Variants of a nanobody designed against a bacterial DUF3347 domain-containing protein

Target, the DUF3347 domain-containing protein: MHYLYCLAFIALAACGASEPVPPALAHYISAQEALAADDFDEAHNALQNLAQHADPALESLVQNAARGADITAVRAAFKPLSEEMIKGEIPDGYVRAYCSMADNDAGAHWIQRDQPRLMNPYFGATMLHCGVFKD

Starting binder, a 119-residue nanobody (VHH): QVQLQESGGGLVQPGGSLRLSCAASGFTDSDYPMYWVRQAPEKGLEWVSTIQAGPDETYYKDSVKGRFTVSRDNAKNTLYLQMNSLKPEDAAQYYCARPSSGRDDTLYRGQGTQVTVSS

Here is the predicted structure of the unmutated complex.
């Protein structure tokens, strides 16, 4: 097992983050963290992995996001994917979030790790901490 | 501690120009990304522009691209928004903002400055 695995996640997320959740949520979170870091390649890889575990309700939404040719296209498809994901039970260690200014002020939701700061996947560095935590 | 004070708003005709200023105190503005946001009556906050820390990389809402320019004078700890070709839909209270750690509001911002555009 690769000890560098933990170091890679330290660069994008806190080391020791729990993965007791369904694989679909785990891969969604990898995509969310990649988008928050403005990392198209990692977001694309995470979405391809998510597609292997997508329930029927998620299949077309994930495929649309994985087909995005650039980060703008991926983010546009990530919003409806996130709207479906937030309907489910959210395990301990994760929270829903919302930014009213995302998607040209239409607002957008996401799920992220429960941590002190918002990590906005729609803005990335442009406005990384935009939002509020939702129950 | 952290304080932001916007100024430079006023009444202009369509097609006019204004330059907004944002004086920062209690922190060094070049160490943070800084934002311009605005709020029209009975509407939510709307992102307008960002200037990043370090290299002055700038971002604009599509509806203001080519008309608005954000800039920073690090010697004065001051952020600016040059607004040209103003339209009635640009009328709003304008705020400069910095990220905060607040639970319900993630932005420090000042009192704002009013921009009114009318013929």
């Amino acid at each position: 097992m690769h000890y560098l695995y933990c170091l890679a996640f330290i660069a994008l997320a806190a080391c020791g983050a729990s993965e007791p959740v369904p694989p679909a949520l785990a891969h969604y979170i990898s995509a969310q963290e990649a988008l928050a870091a403005d990392d198209f390649d990692e977001a694309h890889n995470a979405l391809q992995n998510l597609a292997q575990h997508a329930d029927p309700a998620l299949e077309s939404l994930v495929q649309n996001a994985a087909r995005g040719a650039d980060i703008t296209a991926v983010r546009a498809a990530f919003k409806p994917l996130s709207e479906e994901m937030i309907k489910g039970e959210i395990p301990d260690g994760y929270v829903r979030a919302y930014c009213s200014m995302a998607d040209n002020d239409a607002g957008a939701h996401w799920i992220q790790r429960d941590q002190p700061r918002l990590m906005n996947p729609y803005f990335g560095a442009t406005m990384l901490h935009c939002g509020v935590f939702k129950d | 501690q952290v304080q932001l004070q916007e100024s430079g708003g006023g009444l202009v005709q369509p097609g006019g120009s204004l330059r907004l200023s944002c004086a920062a105190s209690g922190f060094t503005d070049s160490d943070y990304p800084m934002y311009w946001v605005r709020q029209a009556p009975e509407k939510g906050l709307e992102w307008v522009s960002t200037i990043q820390a370090g290299p002055d990389e700038t971002y604009y809402k599509d509806s203001v691209k080519g008309r608005f320019t954000v800039s920073r004078d690090n010697a004065k700890n001051t952020l600016y928004l040059q607004m040209n070709s103003l339209k009635p839909e640009d009328a709003a209270q304008y705020y400069c903002a910095r990220p905060s750690s607040g639970r319900d509001d993630t932005l420090y911002r000042g009192q704002g400055t009013q921009v009114t555009v009318s013929s």

The site lay mainly on loops in the C-terminal part of the target. In the starting complex, target Ala125, Thr126 and Met127 met Tyr35 of the binder's CDR1, Trp47 of its framework, and Thr50, Gln52 and Tyr59 of its CDR2. Binder Leu45 and Trp47 rested on target Met101, while CDR3 reached target Arg117 and His129. Residues were numbered sequentially along each chain, not by an antibody scheme.

All structures and effects on binding were computational predictions, and none was measured. Each variant was built on, and compared with, the best design so far, termed the baseline.

(1) The p.Tyr35Val edit seemed to hurt predicted binding. In the baseline, Tyr35 of CDR1 lay against target Met127, a favorable pairing of an aromatic ring with a flexible, sulfur-containing side chain. The valine variant could not be placed on the target with confidence. Valine is hydrophobic but much shorter, and it may have failed to reach the methionine.

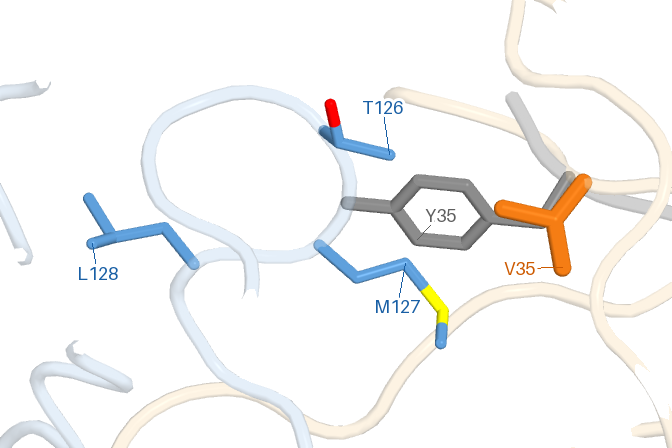
Close-up of p.Tyr35Val, with the old side chain in gray, the new one in orange, and target Thr126, Met127 and Leu128 in blue. In every panel, a dashed line is a polar contact in that particular model; a bond that most other predictions lack is treated as absent in the text.

(2) The p.Ser100Gln variant was set against the baseline, and its predicted binding was indistinguishable. Ser100 of CDR3 had made a backbone hydrogen bond to target Arg117, whereas glutamine held no lasting contact. The bond was lost without evident cost, which suggested that it contributed little in this setting. Serine was retained.

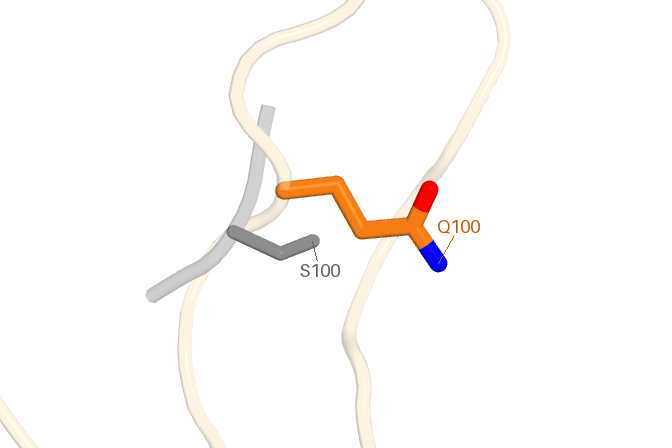
Close-up of p.Ser100Gln, with no target residue near enough to be drawn.

(3) As for p.Pro99Arg, the binder was predicted to bind far worse. Pro99 of CDR3 had rested against target His129, and the arginine variant gave no reliable binding arrangement. A long, positively charged side chain was probably a poor match for a patch that included the target's methionines and its like-charged Arg117.

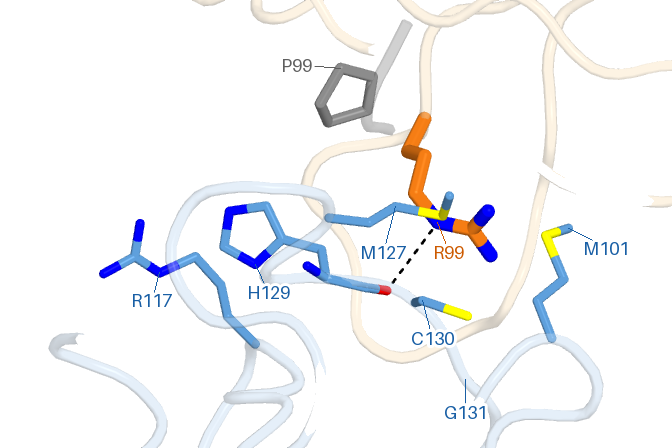
Close-up of p.Pro99Arg with target Met101, Arg117, Met127, His129, Cys130 and Gly131.

(4) The p.Arg103Ile edit was judged a loss for predicted binding. Arg103 of CDR3 had only grazed target Phe133, yet with isoleucine the binder's position became uncertain. So slight a contact did not explain the decline, although a branched, hydrophobic residue may have suited the loop less well than a flexible, charged one.

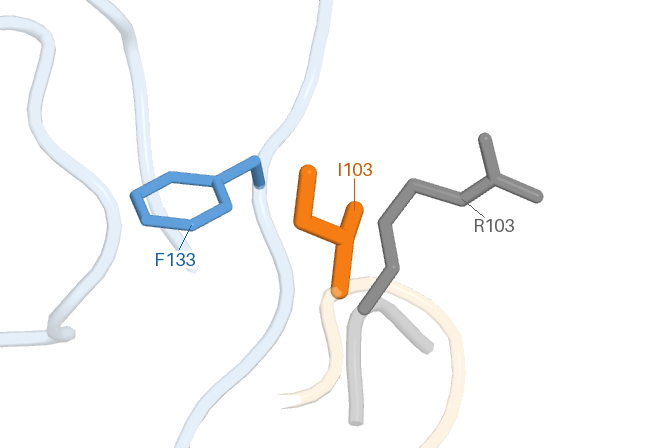
Close-up of p.Arg103Ile with target Phe133.

(5) Computed affinity for p.Tyr35Ser showed a large decline from the baseline. The edit removed the binder ring that had covered target Met127, and no dependable complex was obtained. Serine retained a hydroxyl group but offered almost no nonpolar surface, pointing to the ring as the likely useful part of tyrosine.

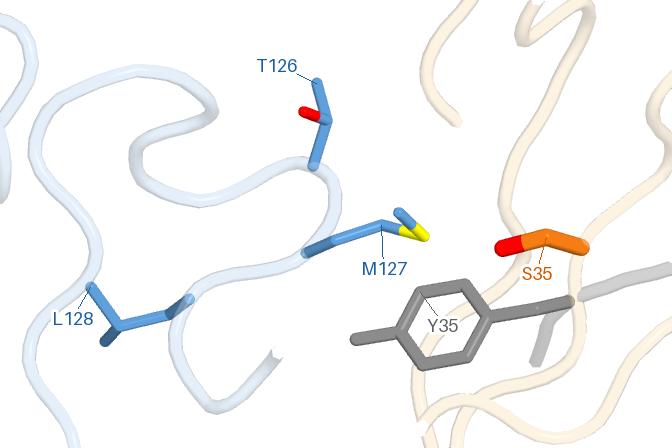
Close-up of p.Tyr35Ser with target Thr126, Met127 and Leu128.

(6) The binder bearing p.Tyr35Gln was predicted to engage the target far less tightly than the baseline did. Its placement was too uncertain to show whether anything replaced the contact between tyrosine and target Met127. Glutamine reaches further than valine or serine, so length alone appeared insufficient when the side chain ended in a polar amide.

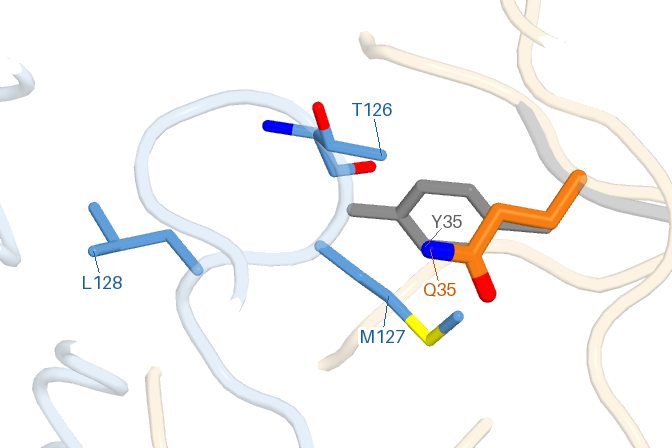
Close-up of p.Tyr35Gln, overlaid on the baseline's pose, with target Thr126, Met127 and Leu128.

(7) The p.Ser100Glu edit seemed to leave predicted binding about where it was. Like glutamine, glutamate gave up the backbone hydrogen bond to target Arg117 and found no stable partner. Its negative charge produced no salt bridge with that arginine, possibly because the side chain faced solvent. The edit was not carried forward.

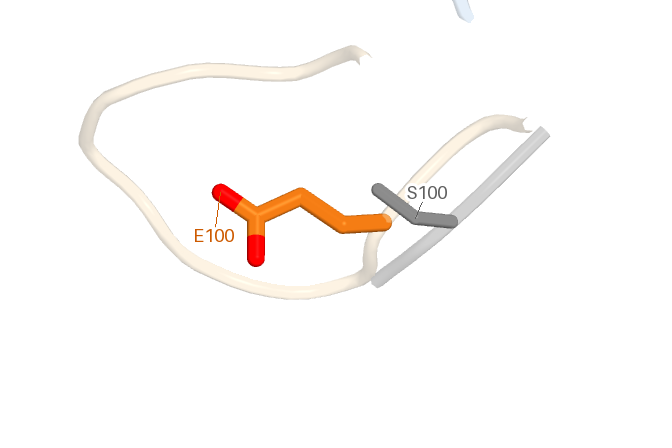
Close-up of p.Ser100Glu, with no target residue near enough to be drawn.

(8) When the p.Gln52Phe variant was compared with the baseline, its modelled binding was far inferior. Gln52 of CDR2 had formed a hydrogen bond to the backbone of target Ala125, and the variant could not be positioned reliably. A phenylalanine side chain cannot make that bond, and its rigid bulk may also have fitted poorly against the target loop.

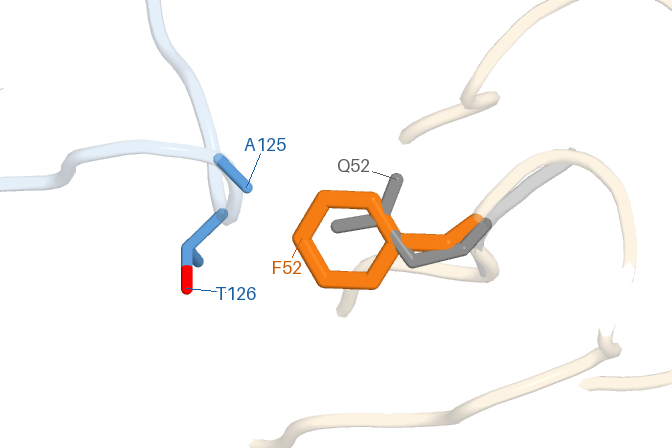
Close-up of p.Gln52Phe, overlaid on the baseline's pose, with target Ala125 and Thr126.

(9) With p.Tyr35Asn, the binder ended up binding far worse in the prediction. The tyrosine contact with target Met127 was removed, and no trustworthy arrangement emerged. Serine, glutamine and asparagine had each cost more than valine at this binder position. That order was consistent with a need for nonpolar surface, best supplied by a large ring.

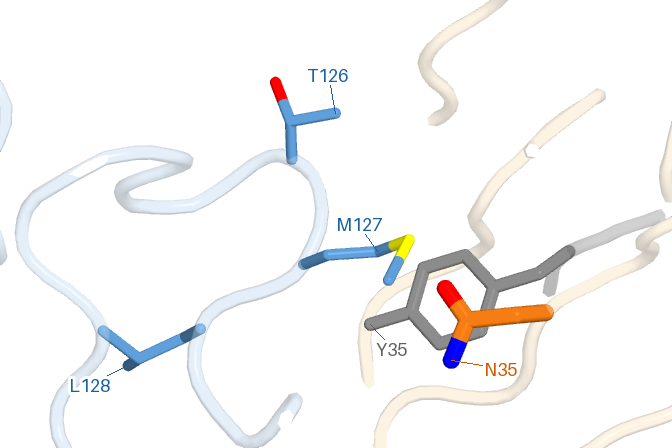
Close-up of p.Tyr35Asn with target Thr126, Met127 and Leu128.

(10) The p.Thr50Tyr edit counted as a setback for predicted binding. Thr50 of CDR2 had sat against target Thr126 and hydrogen-bonded to its backbone, whereas the tyrosine variant had no well-defined position. Tyrosine carries its hydroxyl much further from the main chain and probably could not reproduce this close fit. The starting design remained the baseline.

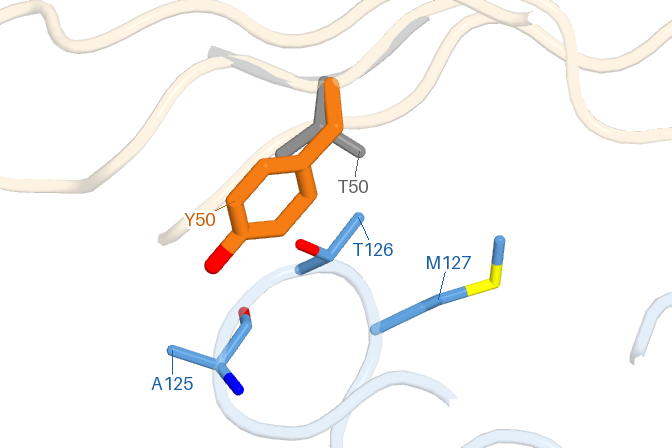
Close-up of p.Thr50Tyr, overlaid on the baseline's pose, with target Ala125, Thr126 and Met127.

(11) Computed affinity for p.Asp105Thr showed an improvement over the baseline. The edited residue was in the binder's CDR3, distinct from the target's own Asp105. Neither aspartate nor threonine touched the target consistently at this stage, so the contacts did not account for the gain. Removing a negative charge may have altered the loop's shape or made it easier to bury. This variant became the baseline.

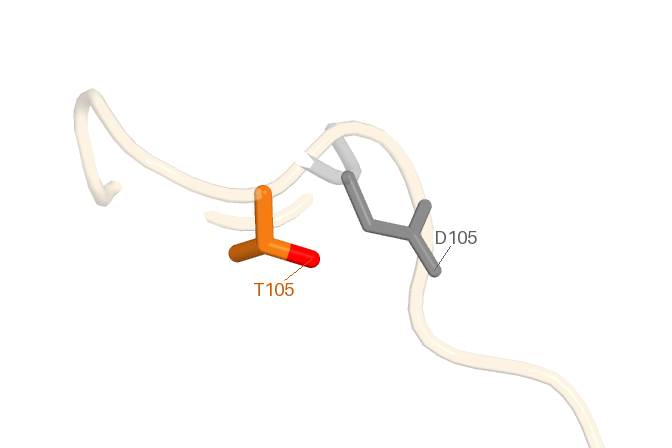
Close-up of binder p.Asp105Thr, with no target residue near enough to be drawn.

(12) The binder bearing p.Ser100Gly was expected to engage the target more tightly than the baseline did. In the Thr105 background, binder Ser100 no longer held a steady contact, and glycine only brushed target Arg117. Because glutamine and glutamate had been neutral here in the starting design, the gain plausibly reflected something particular to glycine, such as backbone angles that other residues adopt poorly. The edit was carried forward with p.Asp105Thr.

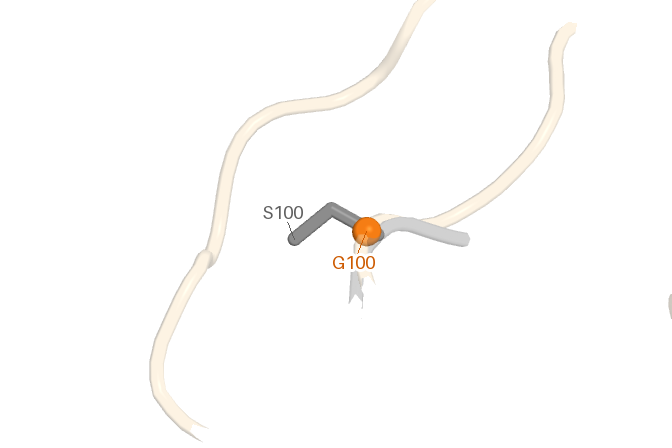
Close-up of p.Ser100Gly, with no target residue near enough to be drawn.

(13) The p.Pro99Phe edit seemed to help predicted binding. Binder Pro99 had no persistent target contact in this baseline, whereas phenylalanine settled against target Met127, His129 and Cys130. A broad, uncharged ring is well suited to sulfur-containing side chains and a histidine ring. Arginine had fared badly here, albeit in an earlier background, so the benefit probably depended on aromatic, nonpolar character as well as size. The edit joined Gly100 and Thr105 in the baseline.

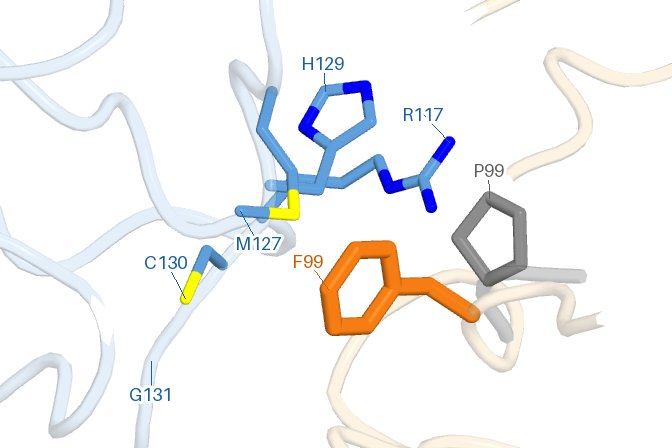
Close-up of p.Pro99Phe with target Arg117, Met127, His129, Cys130 and Gly131.

(14) Set against the baseline, the p.Leu107Gly variant was far inferior in predicted binding. Leu107 of CDR3 had made only marginal contact with target Met101, and glycine made none that lasted. The larger losses occurred elsewhere in the loop. Binder Gly100 lost the backbone hydrogen bond it had by then formed with target Arg117. Binder Arg103 lost both its hydrogen bond to the backbone of target Gln115 and its main-chain pairing with target Pro116. Leucine therefore appeared to support the CDR3 shape on which those bonds depended, and it was retained.

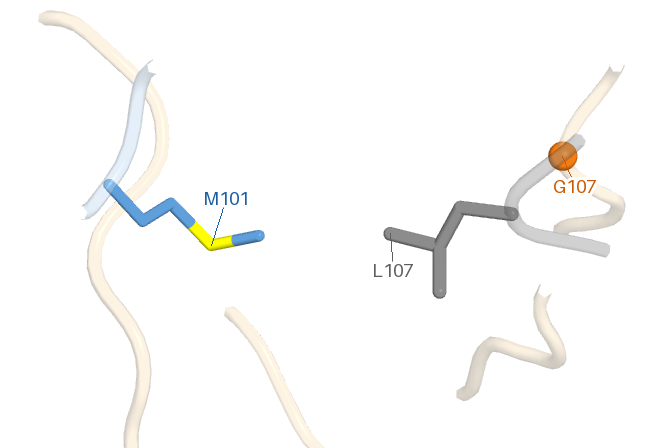
Close-up of p.Leu107Gly with target Met101.

(15) As for p.Gln52Phe, now made on the baseline with the edited CDR3, predicted binding again ended up far worse. This time the ring could be seen lying against target Ala125, but the hydrogen bond to that residue's backbone was gone. Binder Tyr59 also lost its contact with target Ala125. The new nonpolar contact apparently did not compensate for the missing bond and the disturbed neighbor.

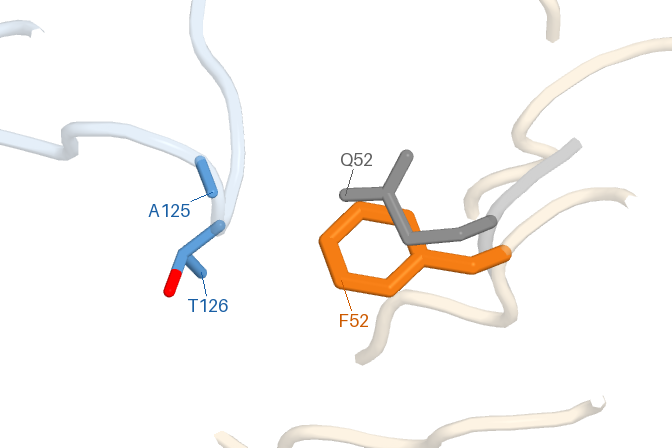
Close-up of p.Gln52Phe with target Ala125 and Thr126.

(16) The p.Gln52Glu edit was rated a loss for predicted binding. The hydrogen bond from binder Gln52 to the backbone of target Ala125 gave way to a glancing contact. Glutamate has nearly the shape of glutamine, but its charged carboxylate cannot donate a hydrogen bond. Together with the phenylalanine results, this suggested that the position needed a donor for a backbone carbonyl. Glutamine was retained.

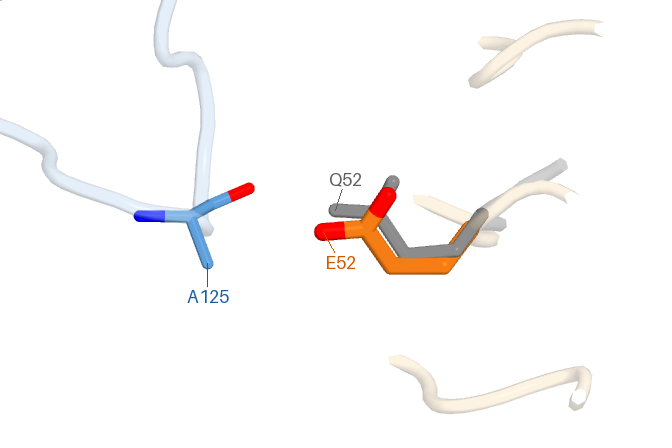
Close-up of p.Gln52Glu with target Ala125.

The best design overall was variant 13, which carried p.Pro99Phe/p.Ser100Gly/p.Asp105Thr. It was predicted to bind far better than the starting design, and its interface was modelled with confidence.

Final binder: QVQLQESGGGLVQPGGSLRLSCAASGFTDSDYPMYWVRQAPEKGLEWVSTIQAGPDETYYKDSVKGRFTVSRDNAKNTLYLQMNSLKPEDAAQYYCARFGSGRDTTLYRGQGTQVTVSS

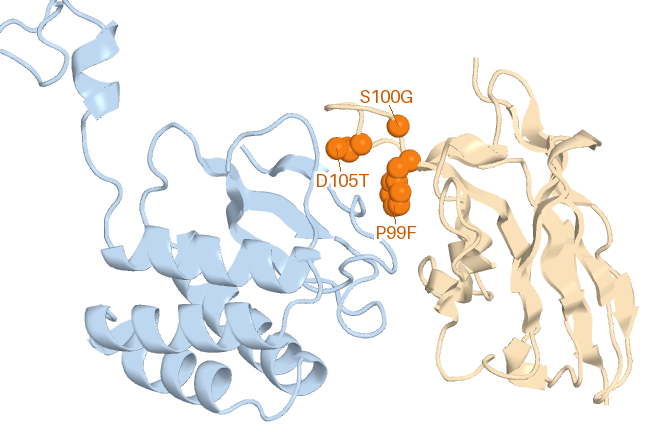
The whole final complex, with the target in pale blue, the binder in pale orange, and the side chains that differ from the start as orange spheres.

Overall, the predictions favored a binder that surrounded target Met127 with aromatic side chains. Binder Tyr35, Trp47 and Phe99 all met this residue, with Trp47 extending to target Phe123 and Thr126, and Phe99 to target His129 and Cys130. Beside this cluster, the target backbone at Ala125 and Thr126 was best served by neutral hydrogen-bonding side chains of suitable length, namely binder Gln52 and Thr50, with Tyr59 lying alongside. In the binder framework, Leu45 covered target Met101 and Glu46 sat near the like-charged target Asp105. Binder positions 45, 46, 47 and 59 were not varied, so their preferences remained untested.

Along the rest of CDR3, the predictions favored glycine at 100, arginine at 103, threonine at 105 and leucine at 107. In the final complex, binder Gly100 bonded through the backbone to target Arg117. Binder Arg103 formed a salt bridge with target Asp114, hydrogen-bonded to the backbone of target Gln115 and Pro116, and rested on target Pro116 and Phe133. Binder Thr105, which had no steady partner when introduced, now lay against target Leu118, Val132 and Phe133, a nonpolar patch likely to suit it better than aspartate.

The predictions disfavored small or polar replacements for binder Tyr35, a bulky ring at 50, a ring or a negative charge at 52, arginine at 99 and isoleucine at 103. They also disfavored removing the side chain of Leu107, which touched the target only lightly but appeared to hold CDR3 in place.